# A two-helix minibinder against a bacterial AAA-type ATPase domain

The target is a bacterial protein containing an AAA-type ATPase core domain. The site is a mostly helical surface with adjoining loops, where charged side chains sit among aromatic and aliphatic ones.

Target sequence: MYLNQITFPDRESEGSFFAGIMRTVYDSYYPYQVLSKNAFSQIDFEPITILYGGNGSGKTTALNVLAEKIGAQRSAAYNRSNFFEDYLDQCHCIVTNEPKIKQILTSDDVFDYMLDIRNLNQGIDRRREEIFDEYFEAKYANFRFKGFEDYERLKKINLARSNTQSKFTRKNLMDNVREFSNGENAASFFQEKIVPNGLYLLDEPENSLSAQRQIELVAFIEDMTRYEHCQFVIATHSPFVLSIKEAKIYDLDQKPVDVRRWTQLENVQTYYRFFQMHQEAFEDEKRRTDQ

Starting minibinder, 87 residues: SGEAERRRQRDIRDYTPYLQRLQAALRAARRELRGLQREARRFARAGESGSPAGRRTQAQMYLVRSFIASLQRKIATTEESLAALRS

Modelled complex:
């Protein structure tokens, strides 16, 4: 084990910070008031620790705060603010041992890896450059509407102005990537990036993986933890990932945030009831196959 | 002590079949790579390395090579662990 604990400021500590500010207005106080919303003040880590919650629960925020606090390696941009460093100063980590590598891996990293594989096909290199140029043209264009024939260009300008460069590029490349998109490329990413003796923060690693590849990812994470001296902190919605043996699961949708078993989670229960509801259909299929 | 020796023997027992799984996976991955290499040579002889099928073969070879490298790293660390436990 490398990472033992992190604490986040509670609502009172955040309030004391705000009371000390001489500034009148900011557009955002992010990441303040995200984790304290459901009284998420502390994580006590295990070899496999999972952050579960819906959109807006703060699981990605918690993972990014942790990544920056411990100095984890990162390729993709994350959401920063004027107060991010101030928030980190109110956080405290307990680290027992130093791993060979500390890294955060996100869905953007998986997407970029899949794009690099497709760049071996030469055609995607040209399209990637075209989309990159379109992003900068749309973001900084002095656009004036001249009629309905400009509608597609106006949509791209609105998309670029509402997104980061990375998000805009990814959305426009999705169709080109679909030709090679299967779970195999994404699964290969994790096998390449996750090496022995590491601490890994995984942000929704199930994205772009089929159900079967998610089952394989689970087995891989279990092996890397048991045999290869790795530690994992995983933000996820996936019932497959949530089923990891001996994982400690924080349910960020609870107020206060609570440690729960994967079978207690609303998302898992919903899938379980859905398949139970359709059990007869599977029995009918089994009878046809036996014939 | 007796406890330390039992833990040592348990670890040897647990790592040995894991190493065997890794070695079997490596053999299978090398077989797959050889098949892909034959396929790539067929496309090259036909002048079709740049075709959609030729490019798919090259991408598959890259993925299998990456998997082989991952297996080799895990085999090395597991062999070191077993050597330390047995010395």
């Amino acid at each position: 084990m490398y990472l033992n604990q992190i604490t986040f400021p509670d609502r009172e500590s955040e309030g004391s910070f705000f009371a000390g500010i001489m500034r009148t207005v900011y557009d955002s106080y992010y990441p303040y008031q995200v984790l304290s919303k459901n009284a998420f003040s502390q994580i006590d880590f295990e070899p496999i620790t999972i952050l579960y919650g819906g959109n807006g629960s703060g699981k990605t925020t918690a993972l990014n705060v942790l990544a920056e606090k411990i100095g984890a390696q990162r390729s993709a941009a994350y959401n920063r603010s004027n107060f991010f460093e101030d928030y980190l100063d109110q956080c405290h980590c307990i680290v027992t041992n130093e791993p060979k590598i500390k890294q955060i891996l996100t869905s953007d990293d998986v997407f970029d890896y899949m794009l690099d594989i497709r760049n071996l096909n030469q055609g995607i290199d040209r399209r990637r450059e075209e989309i990159f140029d379109e992003y900068f043209e749309a973001k900084y264009a002095n656009f004036r509407f001249k009629g309905f024939e400009d509608y597609e260009r106006l949509k791209k300008i609105n998309l670029a102005r509402s997104n980061t460069q990375s998000k805009f590029t990814r959305k426009n490349l999705m169709d080109n990537v679909r030709e090679f998109s299967n779970g195999e490329n994404a699964a290969s990413f994790f096998q390449e990036k996750i090496v022995p003796n590491g601490l890994y923060l995984l942000d929704e690693p199930e994205n772009s993986l089929s159900a079967q590849r998610q089952i394989e990812l689970v087995a891989f994470i279990e092996d890397m933890t048991r045999y290869e001296h790795c530690q994992f902190v995983i933000a996820t919605h996936s019932p497959f990932v949530l089923s990891i043996k001996e994982a400690k699961i924080y349910d960020l949708d609870q107020k206060p945030v609570d440690v729960r078993r994967w079978t207690q989670l609303e998302n898992v229960q919903t899938y379980y009831r859905f398949f139970q509801m359709h059990q007869e259909a599977f029995e009918d299929e089994k009878r046809r196959t036996d014939q | 002590s007796g406890e330390a020796e039992r833990r040592r023997q348990r670890d040897i027992r647990d790592y040995t079949p894991y190493l065997q799984r890794l070695q079997a996976a490596l053999r299978a991955a090398r077989r797959e790579l050889r098949g892909l290499q034959r396929e790539a040579r067929r496309f090259a002889r036909a002048g079709e390395s740049g075709s959609p099928a030729g490019r798919r073969t090259q991408a598959q070879m890259y993925l299998v090579r990456s998997f082989i490298a991952s297996l080799q790293r895990k085999i090395a660390t597991t062999e070191e662990s077993l050597a330390a436990l047995r010395s």

In the starting model, the binder's first helix lies against the target stretch from Asp223 to Glu228. Its second helix runs past the target's Ile117, Gln191, Glu192 and Pro196 and also reaches Met224 and Glu228.

All structures and binding changes here come from computational prediction, and none is measured at the bench. Each trial makes one mutation in the template, which is the best design up to that point.

## The far end of the binder's second helix

Trial 1 is T78V. The binder's Thr78 forms a hydrogen bond with the target's Glu228. Against the template, here the starting design, the variant wins on predicted affinity by a large margin and becomes the new template.

Val78 only grazes the target's Tyr227 and Glu228, but contacts appear elsewhere. The binder's Thr77 now rests against Glu228, its Ser81 hydrogen-bonds to the target's His229, and its Asp14 fits against the target's Arg226. Valine has threonine's shape with a methyl in place of the hydroxyl, so the inference is that giving up this polar contact lets the surrounding helix settle better.

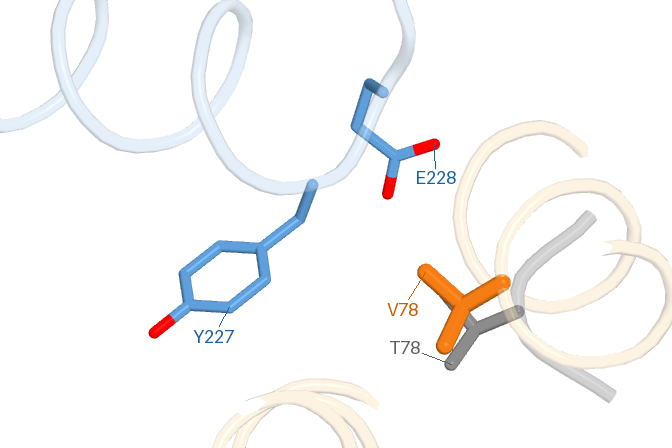
T78V beside the target's Tyr227 and Glu228, with the old side chain in gray, the new one in orange and target residues in blue. The close-ups each come from a single predicted structure, whose polar contacts are dashed; the text counts only contacts that most of the models share.

Trial 2 is S70A. The hydroxyl of the binder's Ser70 hydrogen-bonds to the backbone of the target's Gln191. The result is likely on par with the template, which keeps its serine. Ala70 cannot make that bond and only brushes Gln191. The bond seems dispensable, at least when the replacement is small and well suited to a helix.

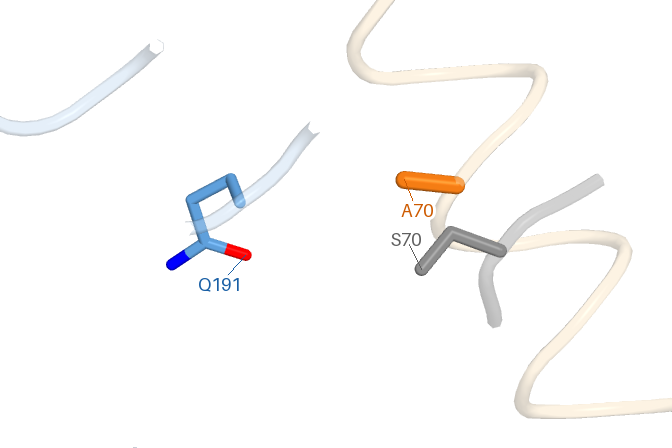
S70A with the target's Gln191.

Trial 3 is T77M. The binder's Thr77 sits against the target's Pro196 and Glu228. The variant is predicted to engage the target less strongly than the template does, and it is dropped.

Met77 keeps both neighbors and reaches the target's His229 too, but the binder moves on the target and its Asp14 loses its close fit against the target's Arg226. The longer side chain may not fit without displacing the helices, which would offset the added contact.

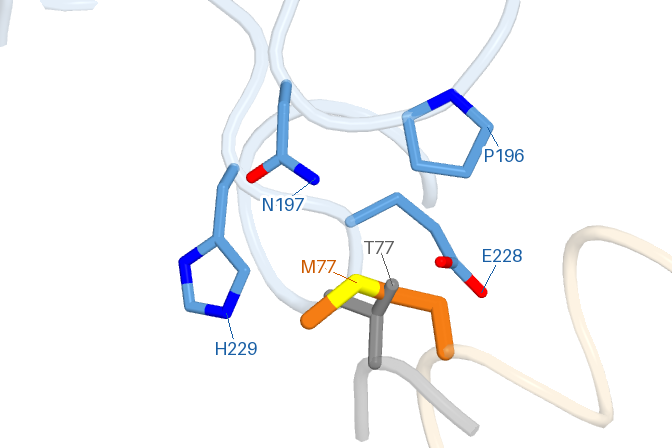
T77M among the target's Pro196, Asn197, Glu228 and His229.

Trial 4 is S70T, again replacing the binder serine that bonds to the backbone of the target's Gln191. Against the template, this variant loses on predicted affinity and is set aside.

Thr70 makes only glancing contact with the target's Gln191 and Glu192, while the binder's Tyr15 gains a hydrogen bond to the backbone of the target's Arg226. Alanine also loses the Gln191 bond, with no evident cost, so that loss alone is an unlikely explanation. Threonine's branched side chain is more plausibly awkward in this part of the helix.

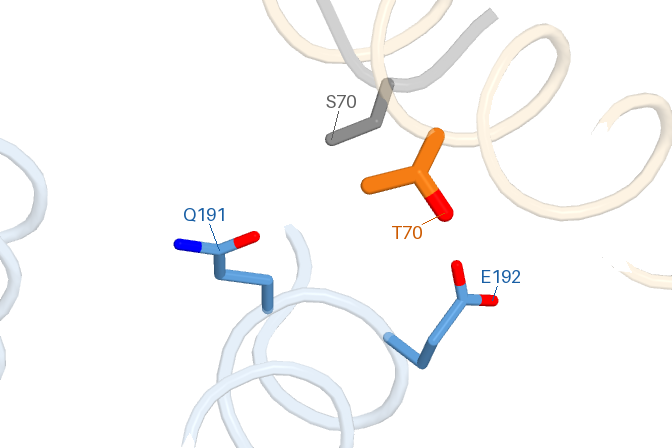
S70T with the target's Gln191 and Glu192.

Trial 5 is S81L. In the template, the binder's Ser81 hydrogen-bonds to the target's His229. Leucine here likely makes a poorer binder, so Ser81 stays.

Leu81 finds no lasting partner, and the binder changes position. Its Ser70 loses the bond to the target's Gln191, its Thr77 leaves Pro196, and its Asp14 fits less closely against Arg226. A new bond from the binder's Tyr15 to the backbone of the target's Tyr227 apparently does not compensate. A small polar side chain may help hold this end of the helix in place.

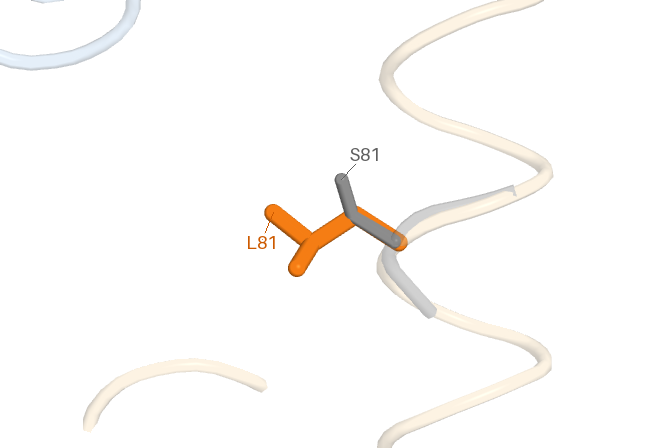
S81L, with the old binder laid onto the new pose and no target residue close enough to be drawn.

## The first helix and the near end of the second

Trial 6 is Y18N. The binder's Tyr18, on the first helix, lies against the target's Asp223, Tyr227 and Glu228 and hydrogen-bonds to Glu228. The variant is predicted to engage the target far less strongly than the template does, and it is discarded.

The model cannot place this variant on the target with confidence, so no new contacts can be described. Asparagine is polar but much shorter than tyrosine, and it probably supplies neither the ring's broad surface nor the reach to Glu228.

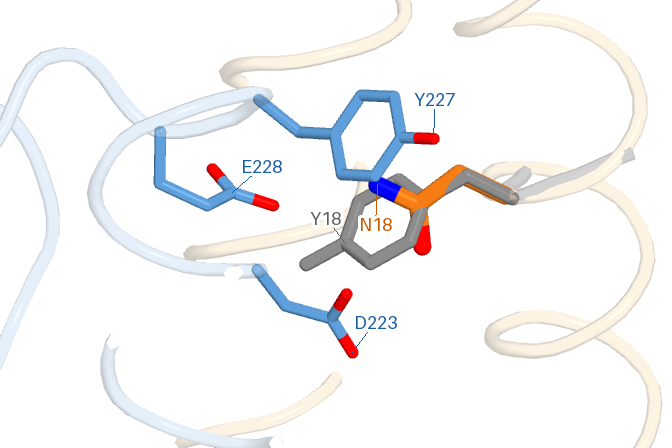
Y18N laid onto the earlier design's pose, with the target's Asp223, Tyr227 and Glu228.

Trial 7 is R56Y. The binder's Arg56, early in the second helix, just skims the target's Asn121. The variant ties with the template on predicted affinity and is not carried forward. Tyr56 leans against the target's Val177 and Phe180, reasonable hydrophobic partners for an aromatic ring. The contacts do not explain why this brings no gain.

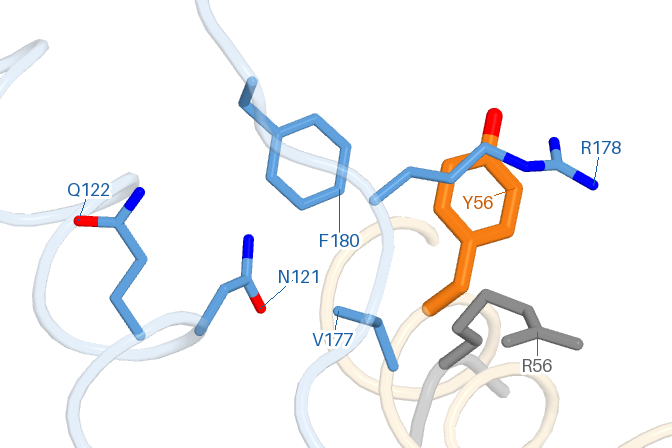
R56Y near the target's Asn121, Gln122, Val177, Arg178 and Phe180.

Trial 8 is S66E. The binder's Ser66 hydrogen-bonds to the target's Glu192. This mutation likely gives a poorer binder than the template, which is unchanged. Glu66 holds no consistent contact with the target. It replaces a hydrogen-bond donor with a negative charge near another glutamate, so repulsion and the lost bond are both plausible causes.

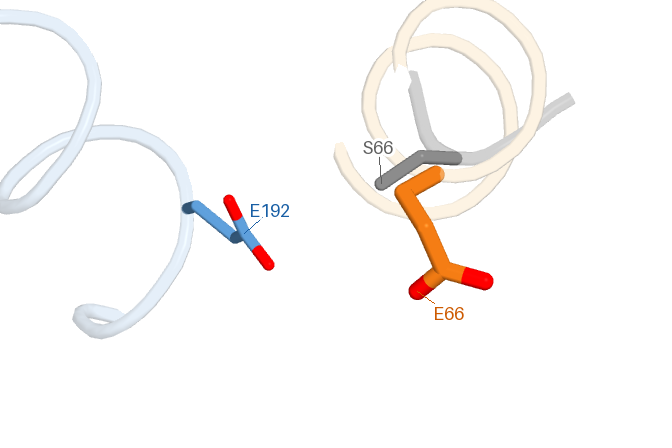
S66E with the target's Glu192.

Trial 9 is R21Y. The binder's Arg21, on the first helix, forms a salt bridge with the target's Asp223. In the model, the variant engages the target less strongly than the template does, and Arg21 is retained.

The binder sits differently, with Tyr21 against the target's Phe143. A neutral ring cannot form the salt bridge, and the new aromatic contact appears to be a poor exchange for it.

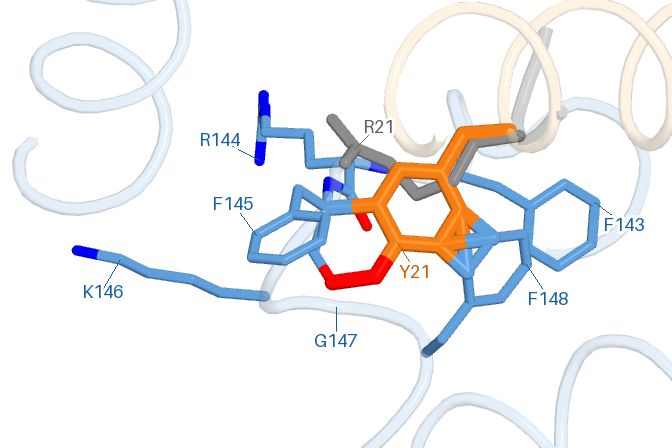
R21Y, with the old binder laid onto the new pose, near the target's Phe143, Arg144, Phe145, Lys146, Gly147 and Phe148.

## The middle of the second helix

Trial 10 is K74R. In the template, the binder's Lys74 hydrogen-bonds to the target's Gln191 and lies against Pro196, Met224 and Glu228. The variant wins on predicted affinity and becomes the template, now carrying both T78V and K74R.

Arg74 keeps Met224 and Glu228, gives up Gln191 and Pro196, and reaches the target's Phe220. The binder's Tyr62 gains a hydrogen bond to the target's Glu192, and its Arg73 gains one to the backbone of that same residue, although its Asp14 loses the close fit against the target's Arg226. Arginine keeps the positive charge and adds length and a flat guanidinium group, which may suit this mixed aromatic, aliphatic and acidic patch. The new bonds to Glu192 may also contribute.

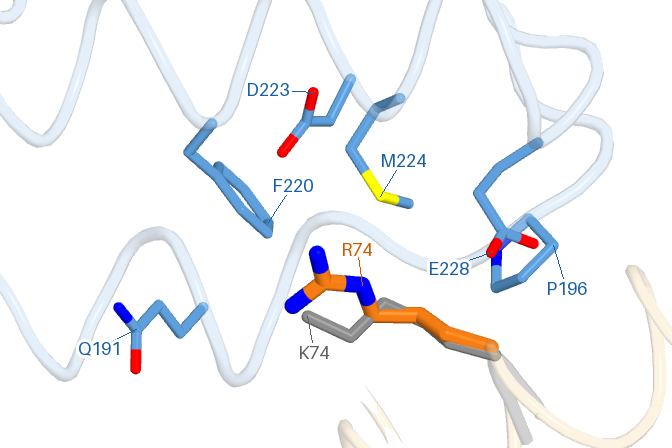
K74R among the target's Gln191, Pro196, Phe220, Asp223, Met224 and Glu228.

Trial 11 is Y62R. The binder's Tyr62 rests on the target's Ile117 and hydrogen-bonds to Glu192. The variant is likely on par with the template, so the tyrosine remains.

Arg62 forms a salt bridge with Glu192 but loses Ile117, and the binder's Arg73 no longer bonds to the Glu192 backbone. The charge pair seems roughly to balance what is given up.

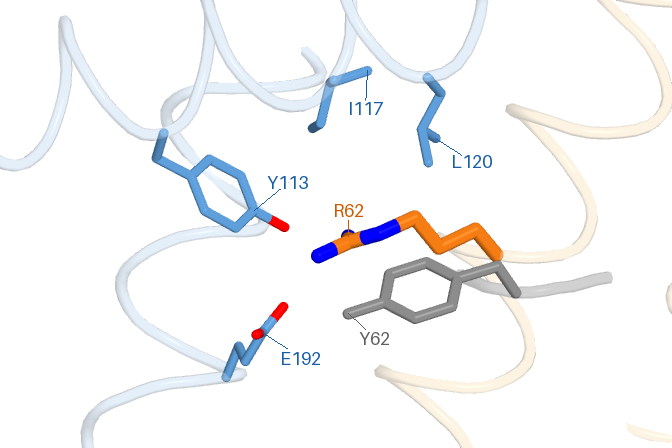
Y62R near the target's Tyr113, Ile117, Leu120 and Glu192.

## Around the target's Asp223 and Gln191

Trial 12 is Y18I. It replaces the binder tyrosine that lies across the target's Asp223, Tyr227 and Glu228 and bonds to Glu228. The variant is predicted to engage the target much less strongly than the template does, and it is not kept.

As with asparagine, no reliable bound arrangement emerges. Neither a shorter polar residue nor a branched hydrophobic one stands in for tyrosine, which suggests that the site needs the ring, its distant hydroxyl or both. These two mutations cannot separate those possibilities.

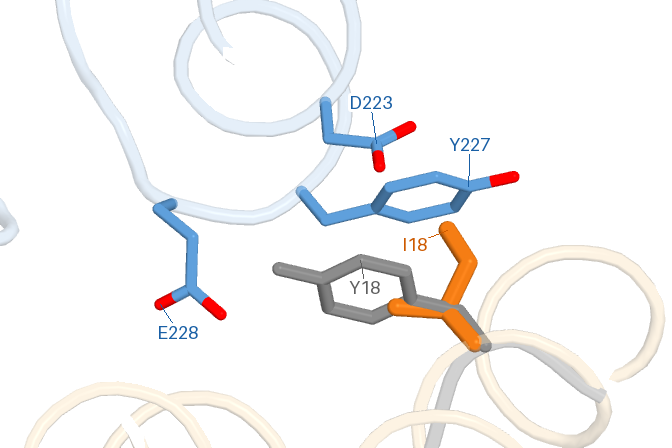
Y18I laid onto the earlier design's pose, with the target's Asp223, Tyr227 and Glu228.

Trial 13 is F67Y. The binder's Phe67 lies against the target's Gln191. The variant ties with the template on predicted affinity, and phenylalanine stays. Tyr67 makes the same contact with no new hydrogen bond, while the binder's Arg73 loses its bond to the backbone of the target's Glu192. The shared ring probably provides the contact, and the hydroxyl adds little.

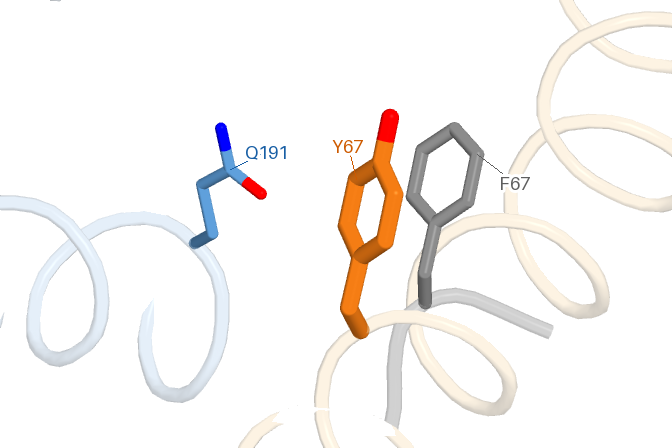
F67Y with the target's Gln191.

Trial 14 is R21K. The binder's Arg21 pairs with the target's Asp223 in a salt bridge. With lysine, the binder is likely about as good as the template, which remains as it is. Lys21 preserves the bridge. Taken with R21Y, this suggests that the positive charge matters more than which basic residue carries it.

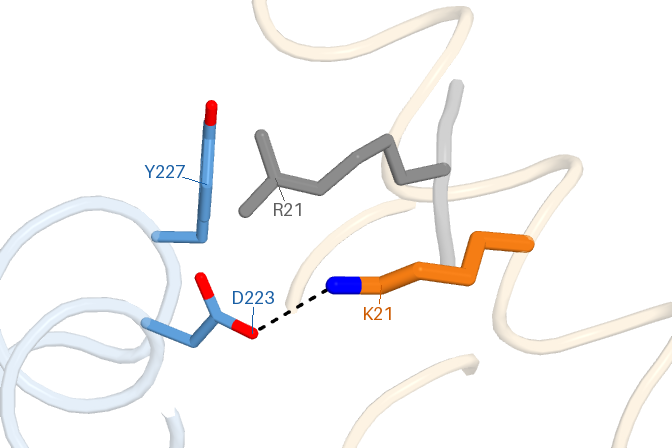
R21K with the target's Asp223 and Tyr227.

## What this target wants from a binder

The best design overall is the template from trial 10, with T78V and K74R. Its modelled interface is confident, and it is predicted to bind far better than the starting design.

Final sequence: SGEAERRRQRDIRDYTPYLQRLQAALRAARRELRGLQREARRFARAGESGSPAGRRTQAQMYLVRSFIASLQRRIATVEESLAALRS

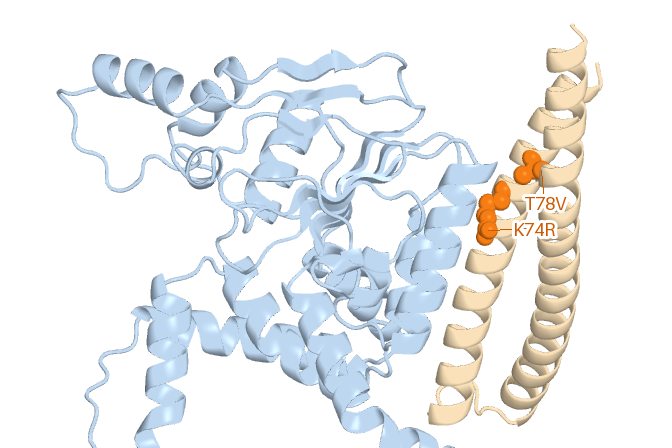
The whole final complex, with the target in pale blue, the binder in pale orange and the side chains that differ from the start as orange spheres.

On the binder's first helix, the predictions favor Tyr18 against the target's Asp223, Tyr227 and Glu228, and a positive side chain at position 21, arginine or lysine, to pair with Asp223. The binder's Asp14 and Tyr15 also meet the target's Arg226 and Tyr227, but neither is tested by mutation.

On the second helix, the predictions favor valine over threonine at position 78, and arginine over lysine at 74, facing the target's Phe220, Met224 and Glu228. They support keeping the compact Thr77 beside the target's Pro196, and the small hydrogen-bonding Ser66 and Ser81 opposite its Glu192 and His229. There is more freedom elsewhere in the binder: serine or alanine at 70, phenylalanine or tyrosine at 67, and tyrosine or arginine at 56 and 62.

The predictions argue most strongly against replacing the binder's Tyr18 with a shorter, nonaromatic residue. They also disfavor losing the charge at binder position 21, placing an acid at 66, and using the larger side chains tried at 70, 77 and 81.